# A minibinder interface on an extensin-like C-terminal domain

The target was an extensin-like C-terminal domain-containing protein.

Target sequence: MKPWLCAAGVELRDAVTTWYPDRRTTSDGWLGDARHAARKSDHNPDSTGCVRAIDIDSRLDSSEGLSVYLADQIRICAKTDKRISYVIHNGMIASRILNFKWRKYSGFNKHTKHIHVSFTKAGDKDGRAFDIPLLGGKI

Starting binder: MIEEAKELLKEVIKSKDFKKEFKKFRRKLNKAFLKDAAENNNNPKIIKEYMELFYEAGKEKKKKLQ

Predicted complex (target, then binder):
């Protein structure tokens, strides 16, 4: 079994790179490491090898702070795009279960150096563009 | 500030080296957006105006890169 990133994750990561080609990528991620493998995480592959999460480094250009707006736009997009399961950034989480309202994230990792995005199974083979304004999409 | 960005987009569309000039434009737009959003306490009208410009700029990039 070889791990593979869901098509929705590939599309979102590629869109960020397309619109912010000089961004930092040090905190980018998709496939979990040994620490992730020991616990439940969407960075771990399922039985077919599908990984349903990405981390997007928060430094999108030389100016800081765009990641806050990007995370919020991903949240807004998720209200009408079933491929997105939840978003975590700067100690806050927005998930489908709670109608994508921002709430305090209880995990130890505040996700300040990256945005975590998890996808649903609907995104496994569906790499259509996301409607996210900072990534060239419509509101 | 946003009106300057709108005029700059028009010049970038006509430029000889669209890829290079669009990259410079996006950096300026990002900086202007962050400054105006902060100075206006994330006023929703200000953010919306910038997001509309991001969308229009994105449409122009897609046209040029086909």
């Amino acid at each position: 079994m070889k791990p593979w990133l869901c098509a929705a994750g590939v599309e979102l990561r590629d869109a960020v790179t397309t619109w912010y080609p000089d961004r930092r990528t040090t905190s980018d991620g998709w496939l979990g490491d040994a620490r992730h493998a020991a616990r439940k995480s969407d960075h771990n592959p399922d039985s077919t090898g599908c990984v349903r999460a990405i981390d997007i480094d928060s430094r999108l250009d030389s100016s800081e702070g765009l990641s806050v707006y990007l995370a919020d736009q991903i949240r807004i997009c998720a209200k009408t795009d079933k491929r997105i399961s939840y978003v975590i950034h700067n100690g806050m989480i927005a998930s489908r279960i709670l109608n994508f309202k921002w709430r305090k994230y209880s995990g130890f990792n505040k996700h300040t150096k990256h945005i975590h995005v998890s996808f649903t199974k609907a995104g496994d083979k569906d790499g259509r563009a996301f409607d996210i304004p900072l990534l060239g999409g419509k509101i | 500030m946003i009106e300057e960005a709108k005029e700059l987009l028009k010049e970038v569309i006509k430029s000889k080296d669209f890829k290079k000039e669009f990259k410079k434009f996006r950096r300026k737009l990002n900086k202007a957006f962050l400054k105006d959003a902060a100075e206006n306490n994330n006023n929703p009208k200000i953010i919306k105006e910038y997001m509309e410009l991001f969308y229009e700029a994105g449409k122009e990039k897609k046209k040029k890169l086909q």

All structures and binding effects described here were computed, and none was measured.

## The second helix and its neighbours

The first mutant had glutamine in place of the binder's Arg27, valine in place of Asn30 and glycine in place of Asn42. On the target, Arg27 had formed a salt bridge with Asp22, Asn30 had hydrogen-bonded to Asp61 and touched Leu66, and Asn42 had hydrogen-bonded to Tyr69. Predicted affinity increased, and this mutant became the reference. Gln27 hydrogen-bonded to Asp22, Val30 lay against Asp61 and Leu66, and Gly42 made no lasting contact, while the binder's Ile47 reached Tyr69. Valine may suit the nonpolar Leu66, but no single replacement could be credited.

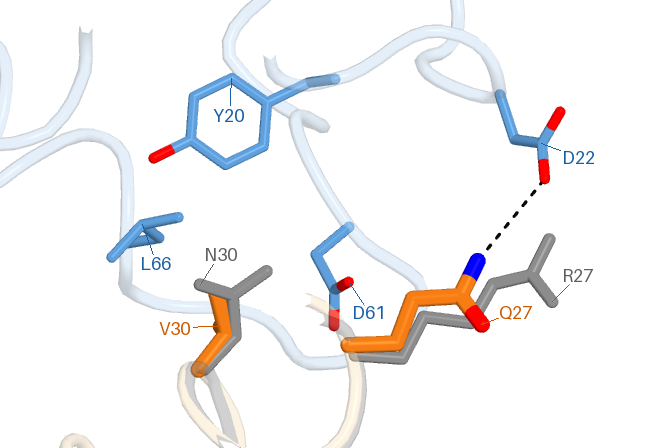
Replacements at binder positions 27 and 30, with old side chains in gray, new ones in orange, and target Tyr20, Asp22, Asp61 and Leu66 in blue. Here and below, any dashes link polar atoms that lie close in one sampled model; the text counts only contacts that most of the models share.

Next came tyrosine in place of the binder's Lys61, which had rested on target Trp19. The mutant scored below the reference. The tyrosine hydrogen-bonded to the backbone of target Thr18, but the binder's Arg26 lost two hydrogen bonds and Ile47 left target Tyr69. A rigid ring may have fitted less easily than the flexible lysine.

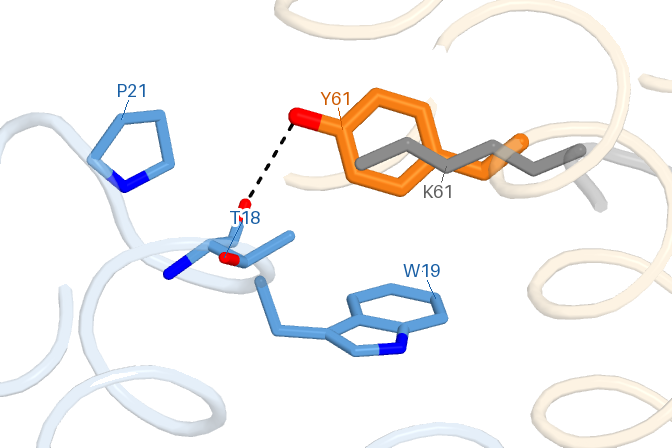
Tyrosine in place of Lys61, beside target Thr18, Trp19 and Pro21.

Leucine was tried in place of the binder's Phe33, which had packed against target Leu66 and Tyr69. This was computed to be strongly unfavorable. No reliable binding mode emerged, suggesting that this patch needed the broad aromatic face of phenylalanine.

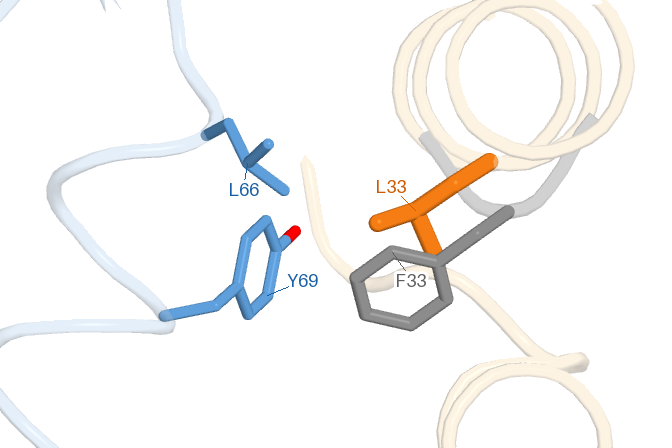
Leucine in place of Phe33, with target Leu66 and Tyr69.

With glutamine in place of the binder's Lys31, which had only grazed target Ser62 and Ser63, predicted affinity was essentially unchanged, and the reference was kept. Glutamine brushed those serines and Asp61, as befits a peripheral site where charge probably mattered little.

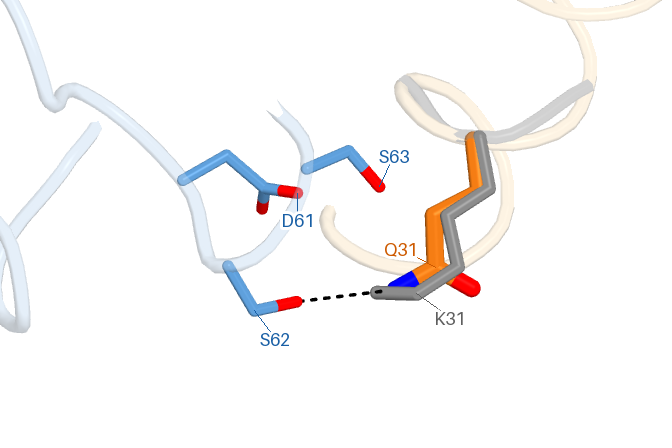
Glutamine in place of Lys31, near target Asp61, Ser62 and Ser63.

## The target's C-terminal loop

One mutant combined valine in place of the binder's Ala37, isoleucine in place of Met51 and glutamine in place of Tyr55. On the target, Ala37 had skimmed Tyr69, Met51 had covered Pro133, Leu134 and Ile139, and Tyr55 had lain along Gly137 and Lys138. The combination scored far below the reference. Val37 packed against Tyr69 and Gln55 against Pro133 and Ile139, but Ile51 retained only Pro133. Losing Leu134 may have been costly, although the three effects could not be separated.

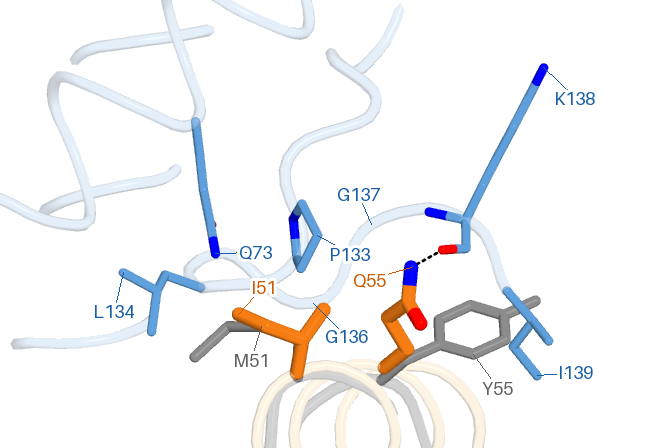
Replacements at binder positions 51 and 55, with target Gln73, Pro133, Leu134 and Gly136 to Ile139.

Valine in place of the binder's Tyr55 was then tested alone, removing the ring that had met target Gly137 and Lys138. It was predicted to stabilize the complex, and the mutant became the new reference. Val55 settled on target Pro133, while the binder's Phe54 gained contact with target Trp19 and its Lys62 with target Ile139. A compact nonpolar group apparently let the helix seat better, even though the binder's Arg26 lost two hydrogen bonds.

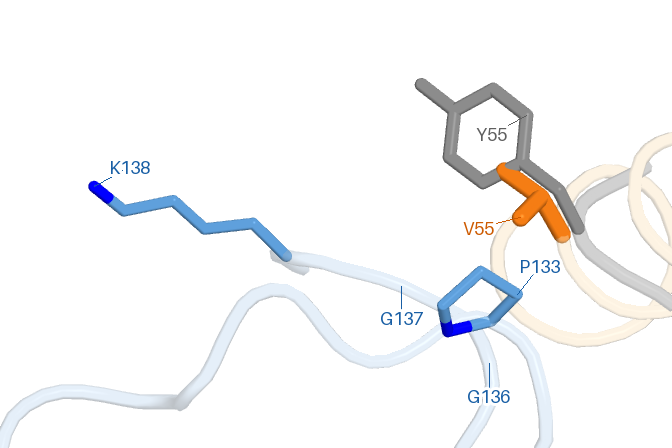
Valine in place of Tyr55, with target Pro133, Gly136, Gly137 and Lys138.

## The surface around target Trp19, Leu66 and Leu134

The binder's Val30 had sat against target Asp61 and Leu66. With leucine in its place, predicted affinity decreased sharply. Leucine kept both contacts and added target Tyr20, but the binder's Phe54 parted from target Trp19. The longer side chain probably crowded the site.

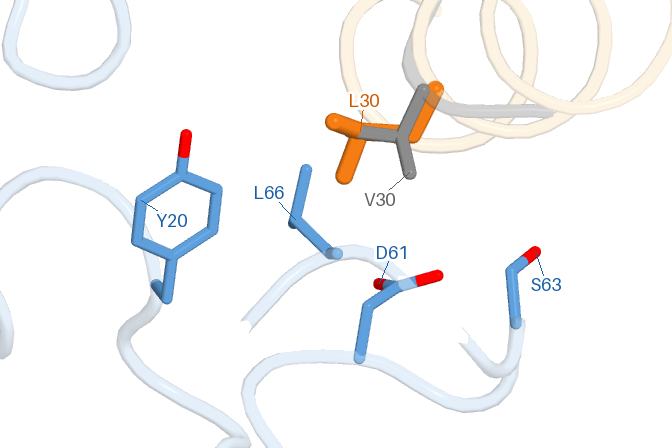
Leucine in place of Val30, among target Tyr20, Asp61, Ser63 and Leu66.

Glutamate was introduced in place of the binder's Ala57, which had made only marginal contact with target Trp19. The replacement was predicted to destabilize the complex severely, and the binder could not be placed with confidence. A larger, charged group may have lacked room or access to water beside the indole ring.

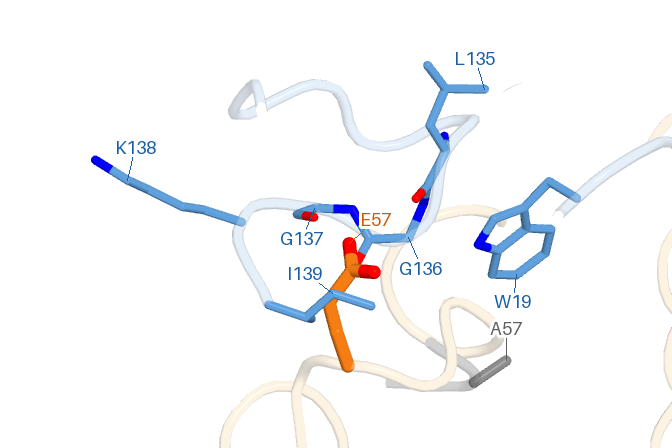
Glutamate in place of Ala57, overlaid on the reference pose, with target Trp19 and Leu135 to Ile139.

Another mutant carried glutamine in place of the binder's Met51, which had packed against target Pro133 and Leu134. It scored far below the reference and gave no dependable pose. Glutamine is close to methionine in length, so its polar amide was the likely liability on this nonpolar surface.

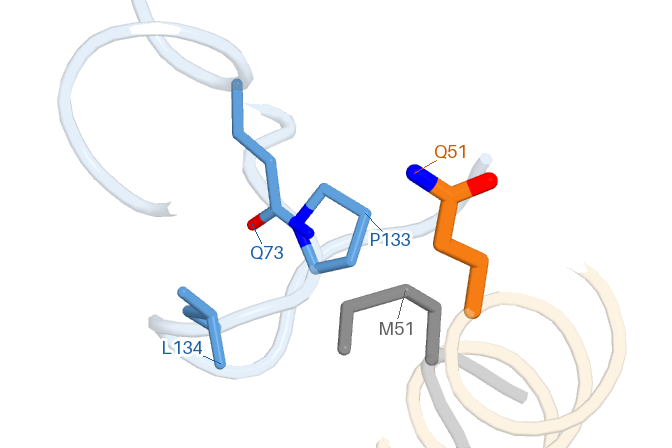
Glutamine in place of Met51, with target Gln73, Pro133 and Leu134.

Tyrosine in place of the binder's Phe54 added a hydroxyl to a ring that had bridged target Trp19 and Leu134. This was computed to be highly unfavorable. The binder shifted, leaving Tyr54 against target Leu66 and Leu134 and separating its Lys62 from target Ile139. The original site seemingly could not accommodate the hydroxyl.

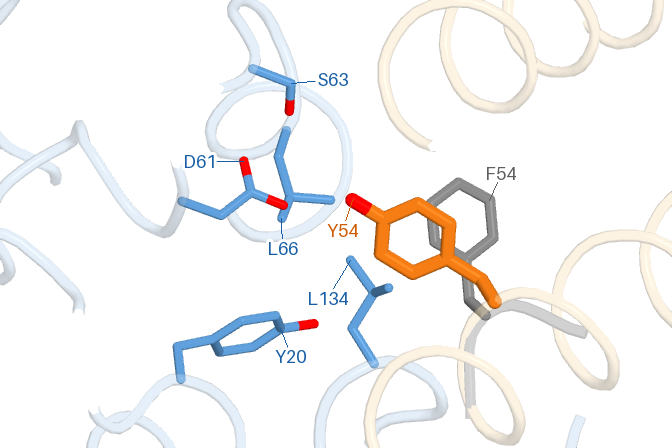
Tyrosine in place of Phe54, with the old binder overlaid on the new pose, near target Tyr20, Asp61, Ser63, Leu66 and Leu134.

Asparagine was tested in place of the binder's Arg26, which had packed against target Trp19 and Tyr20, hydrogen-bonded to the Trp19 backbone and formed a salt bridge with Asp61. Predicted affinity decreased. Of these interactions, Asn26 preserved only the backbone hydrogen bond, presumably because it lacked arginine's reach and charge.

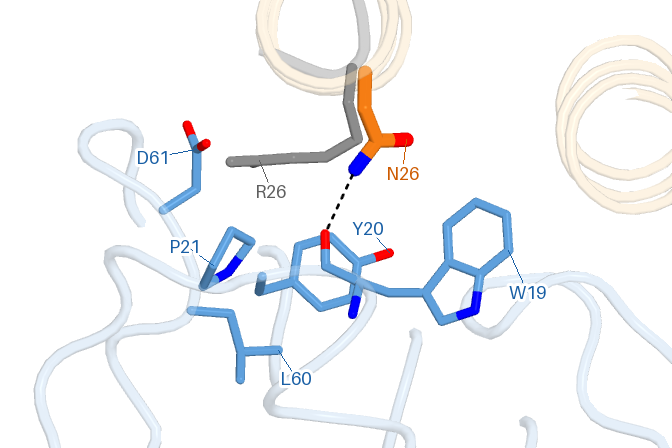
Asparagine in place of Arg26, with target Trp19, Tyr20, Pro21, Leu60 and Asp61.

Isoleucine in place of the same Arg26 put a hydrocarbon side chain at that junction of target Trp19, Tyr20 and Asp61. This mutant scored far below the reference, and its placement was uncertain. Isoleucine could supply neither the salt bridge nor the hydrogen bond that asparagine had kept, which may explain the larger penalty.

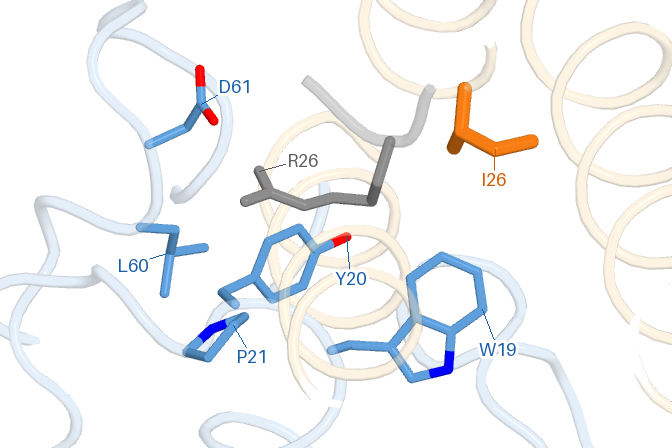
Isoleucine in place of Arg26, overlaid on the reference pose, with target Trp19 to Pro21, Leu60 and Asp61.

In the current reference, the binder's Lys61 hydrogen-bonded to the backbone of target Thr18. Isoleucine in its place was computed to be unfavorable. Ile61 traded that bond for packing on target Trp19, and the binder's Lys62 lost its packing on target Ile139. Since tyrosine had also fared worse despite bonding to Thr18, lysine's flexibility or charge probably counted beyond the bond itself.

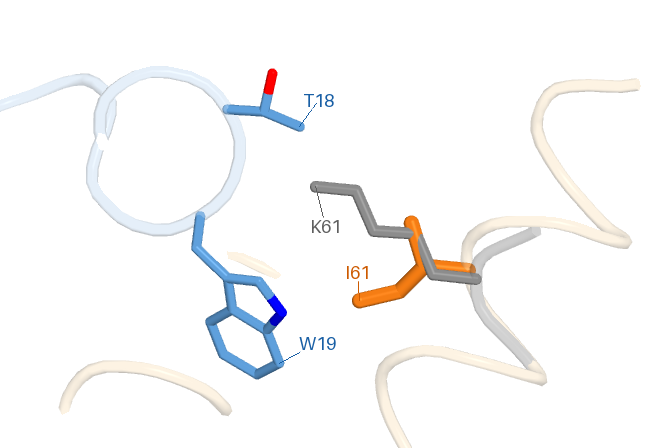
Isoleucine in place of Lys61, beside target Thr18 and Trp19.

Serine was then put in place of the binder's Phe54, the ring between target Trp19 and Leu134. Predicted affinity fell steeply, and no credible pose was found. So small and polar a residue would probably leave a gap between the two hydrophobic side chains.

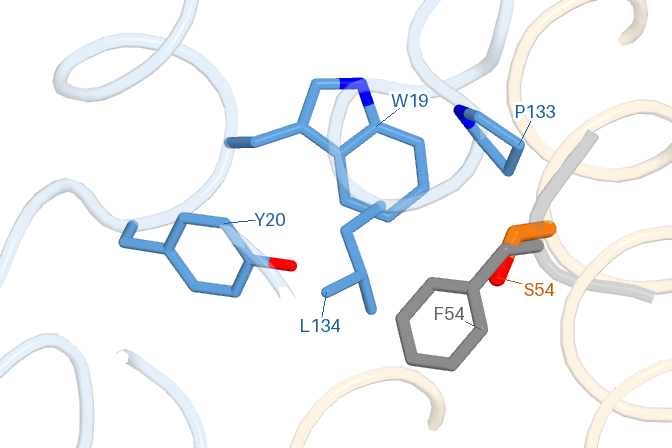
Serine in place of Phe54, overlaid on the reference pose, with target Trp19, Tyr20, Pro133 and Leu134.

## The rim and the two helical faces

A further mutant had asparagine in place of the binder's Asp17, arginine in place of Gln27 and lysine in place of Leu65. Gln27 had by now only light contact with target Asp22 and Asp61, and the other two had no steady partner. It scored about level with the reference and was not carried forward. Arg27 restored the salt bridge to Asp22, while Asn17 and Lys65 remained unengaged. Solvent exposure may have limited that bridge's value.

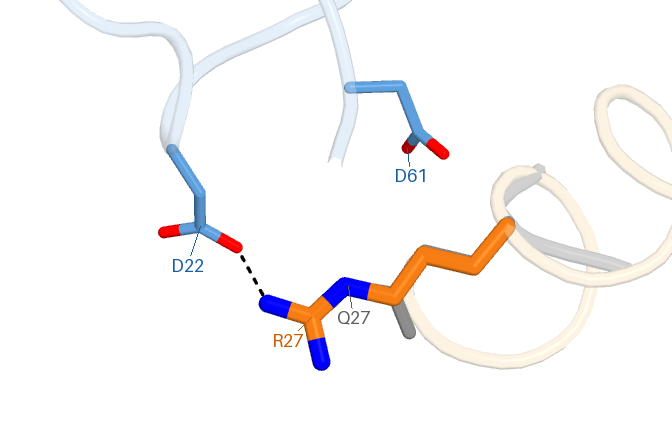
Arginine in place of Gln27, with target Asp22 and Asp61.

Leucine in place of the binder's Phe22 was combined with methionine in place of Leu34 and phenylalanine in place of Met51. On the target, Phe22 had contacted Trp19; Leu34 had touched Ser63, Leu66 and Tyr69; and Met51 had met Pro133 and Leu134. The set was predicted to destabilize the complex greatly, and it yielded no trustworthy arrangement. All three sites stayed nonpolar, so shape probably mattered, though the responsible replacement was not identified.

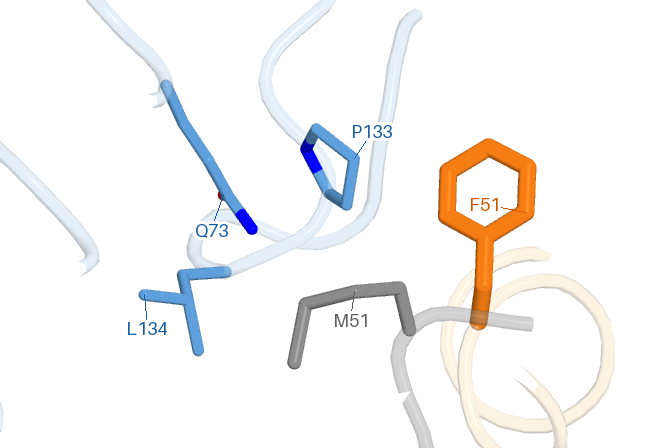
Phenylalanine in place of Met51, overlaid on the reference pose, with target Gln73, Pro133 and Leu134.

Arginine in place of the binder's Leu34 was tested with methionine in place of Phe54 and arginine in place of Lys62. On the target, Leu34 had rested on Ser63, Leu66 and Tyr69, Phe54 had spanned Trp19 and Leu134, and Lys62 had packed against Ile139 and hydrogen-bonded to its backbone. Predicted affinity decreased drastically, with no well-defined complex. A charge on the Leu66 patch and the loss of the ring were both plausible causes, but neither was isolated.

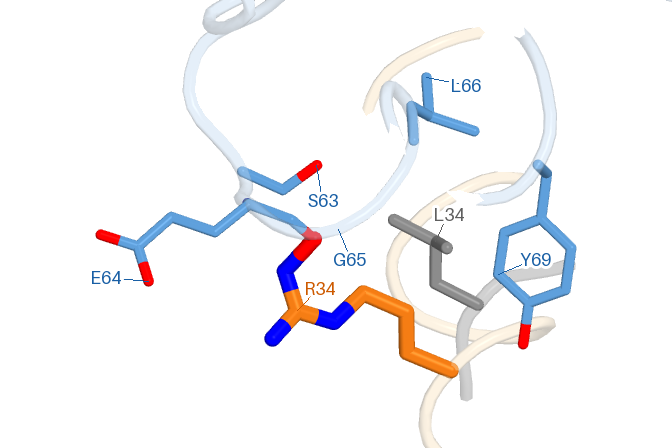
Arginine in place of Leu34, with target Ser63 to Leu66 and Tyr69.

## The interface as a whole

The best design carried glutamine in place of Arg27, valine in place of Asn30, glycine in place of Asn42 and valine in place of Tyr55. It scored above the starting binder, and its interface was predicted with confidence.

Final binder: MIEEAKELLKEVIKSKDFKKEFKKFRQKLVKAFLKDAAENNGNPKIIKEYMELFVEAGKEKKKKLQ

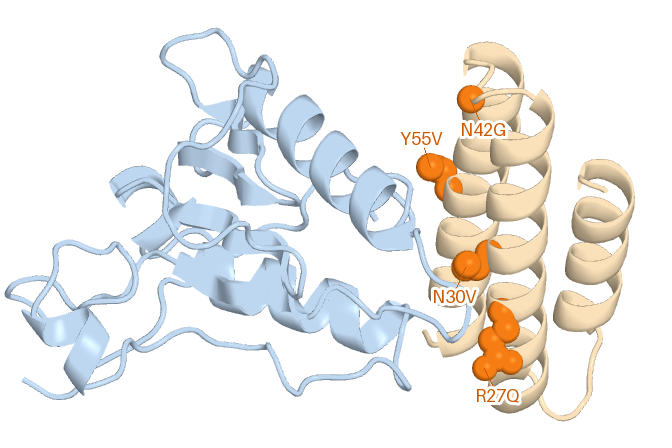
The final complex, with the target in pale blue, the binder in pale orange and side chains that differ from the start as orange spheres.

The predictions favored a closely fitted nonpolar core. The binder's Phe33 and Leu34 covered target Leu66 and Tyr69, its Phe22 and Phe54 met target Trp19, and its Met51 and Phe54 covered target Leu134. Single replacements supported phenylalanine at 33 and 54 and methionine at 51, whereas positions 22 and 34 were changed only in combinations. Small side chains were preferred nearby, with valine at 30 and 55 and alanine at 57.

Among the binder's polar residues, the predictions favored arginine at 26, reaching target Trp19, Tyr20 and Asp61, and lysine at 61, beside target Thr18. Positions 27 and 31 appeared tolerant of either a basic residue or glutamine. The changes to avoid were polar groups at 51 or 54, a smaller side chain at 33, extra bulk at 30, glutamate at 57, and loss of the long basic side chains at 26 and 61.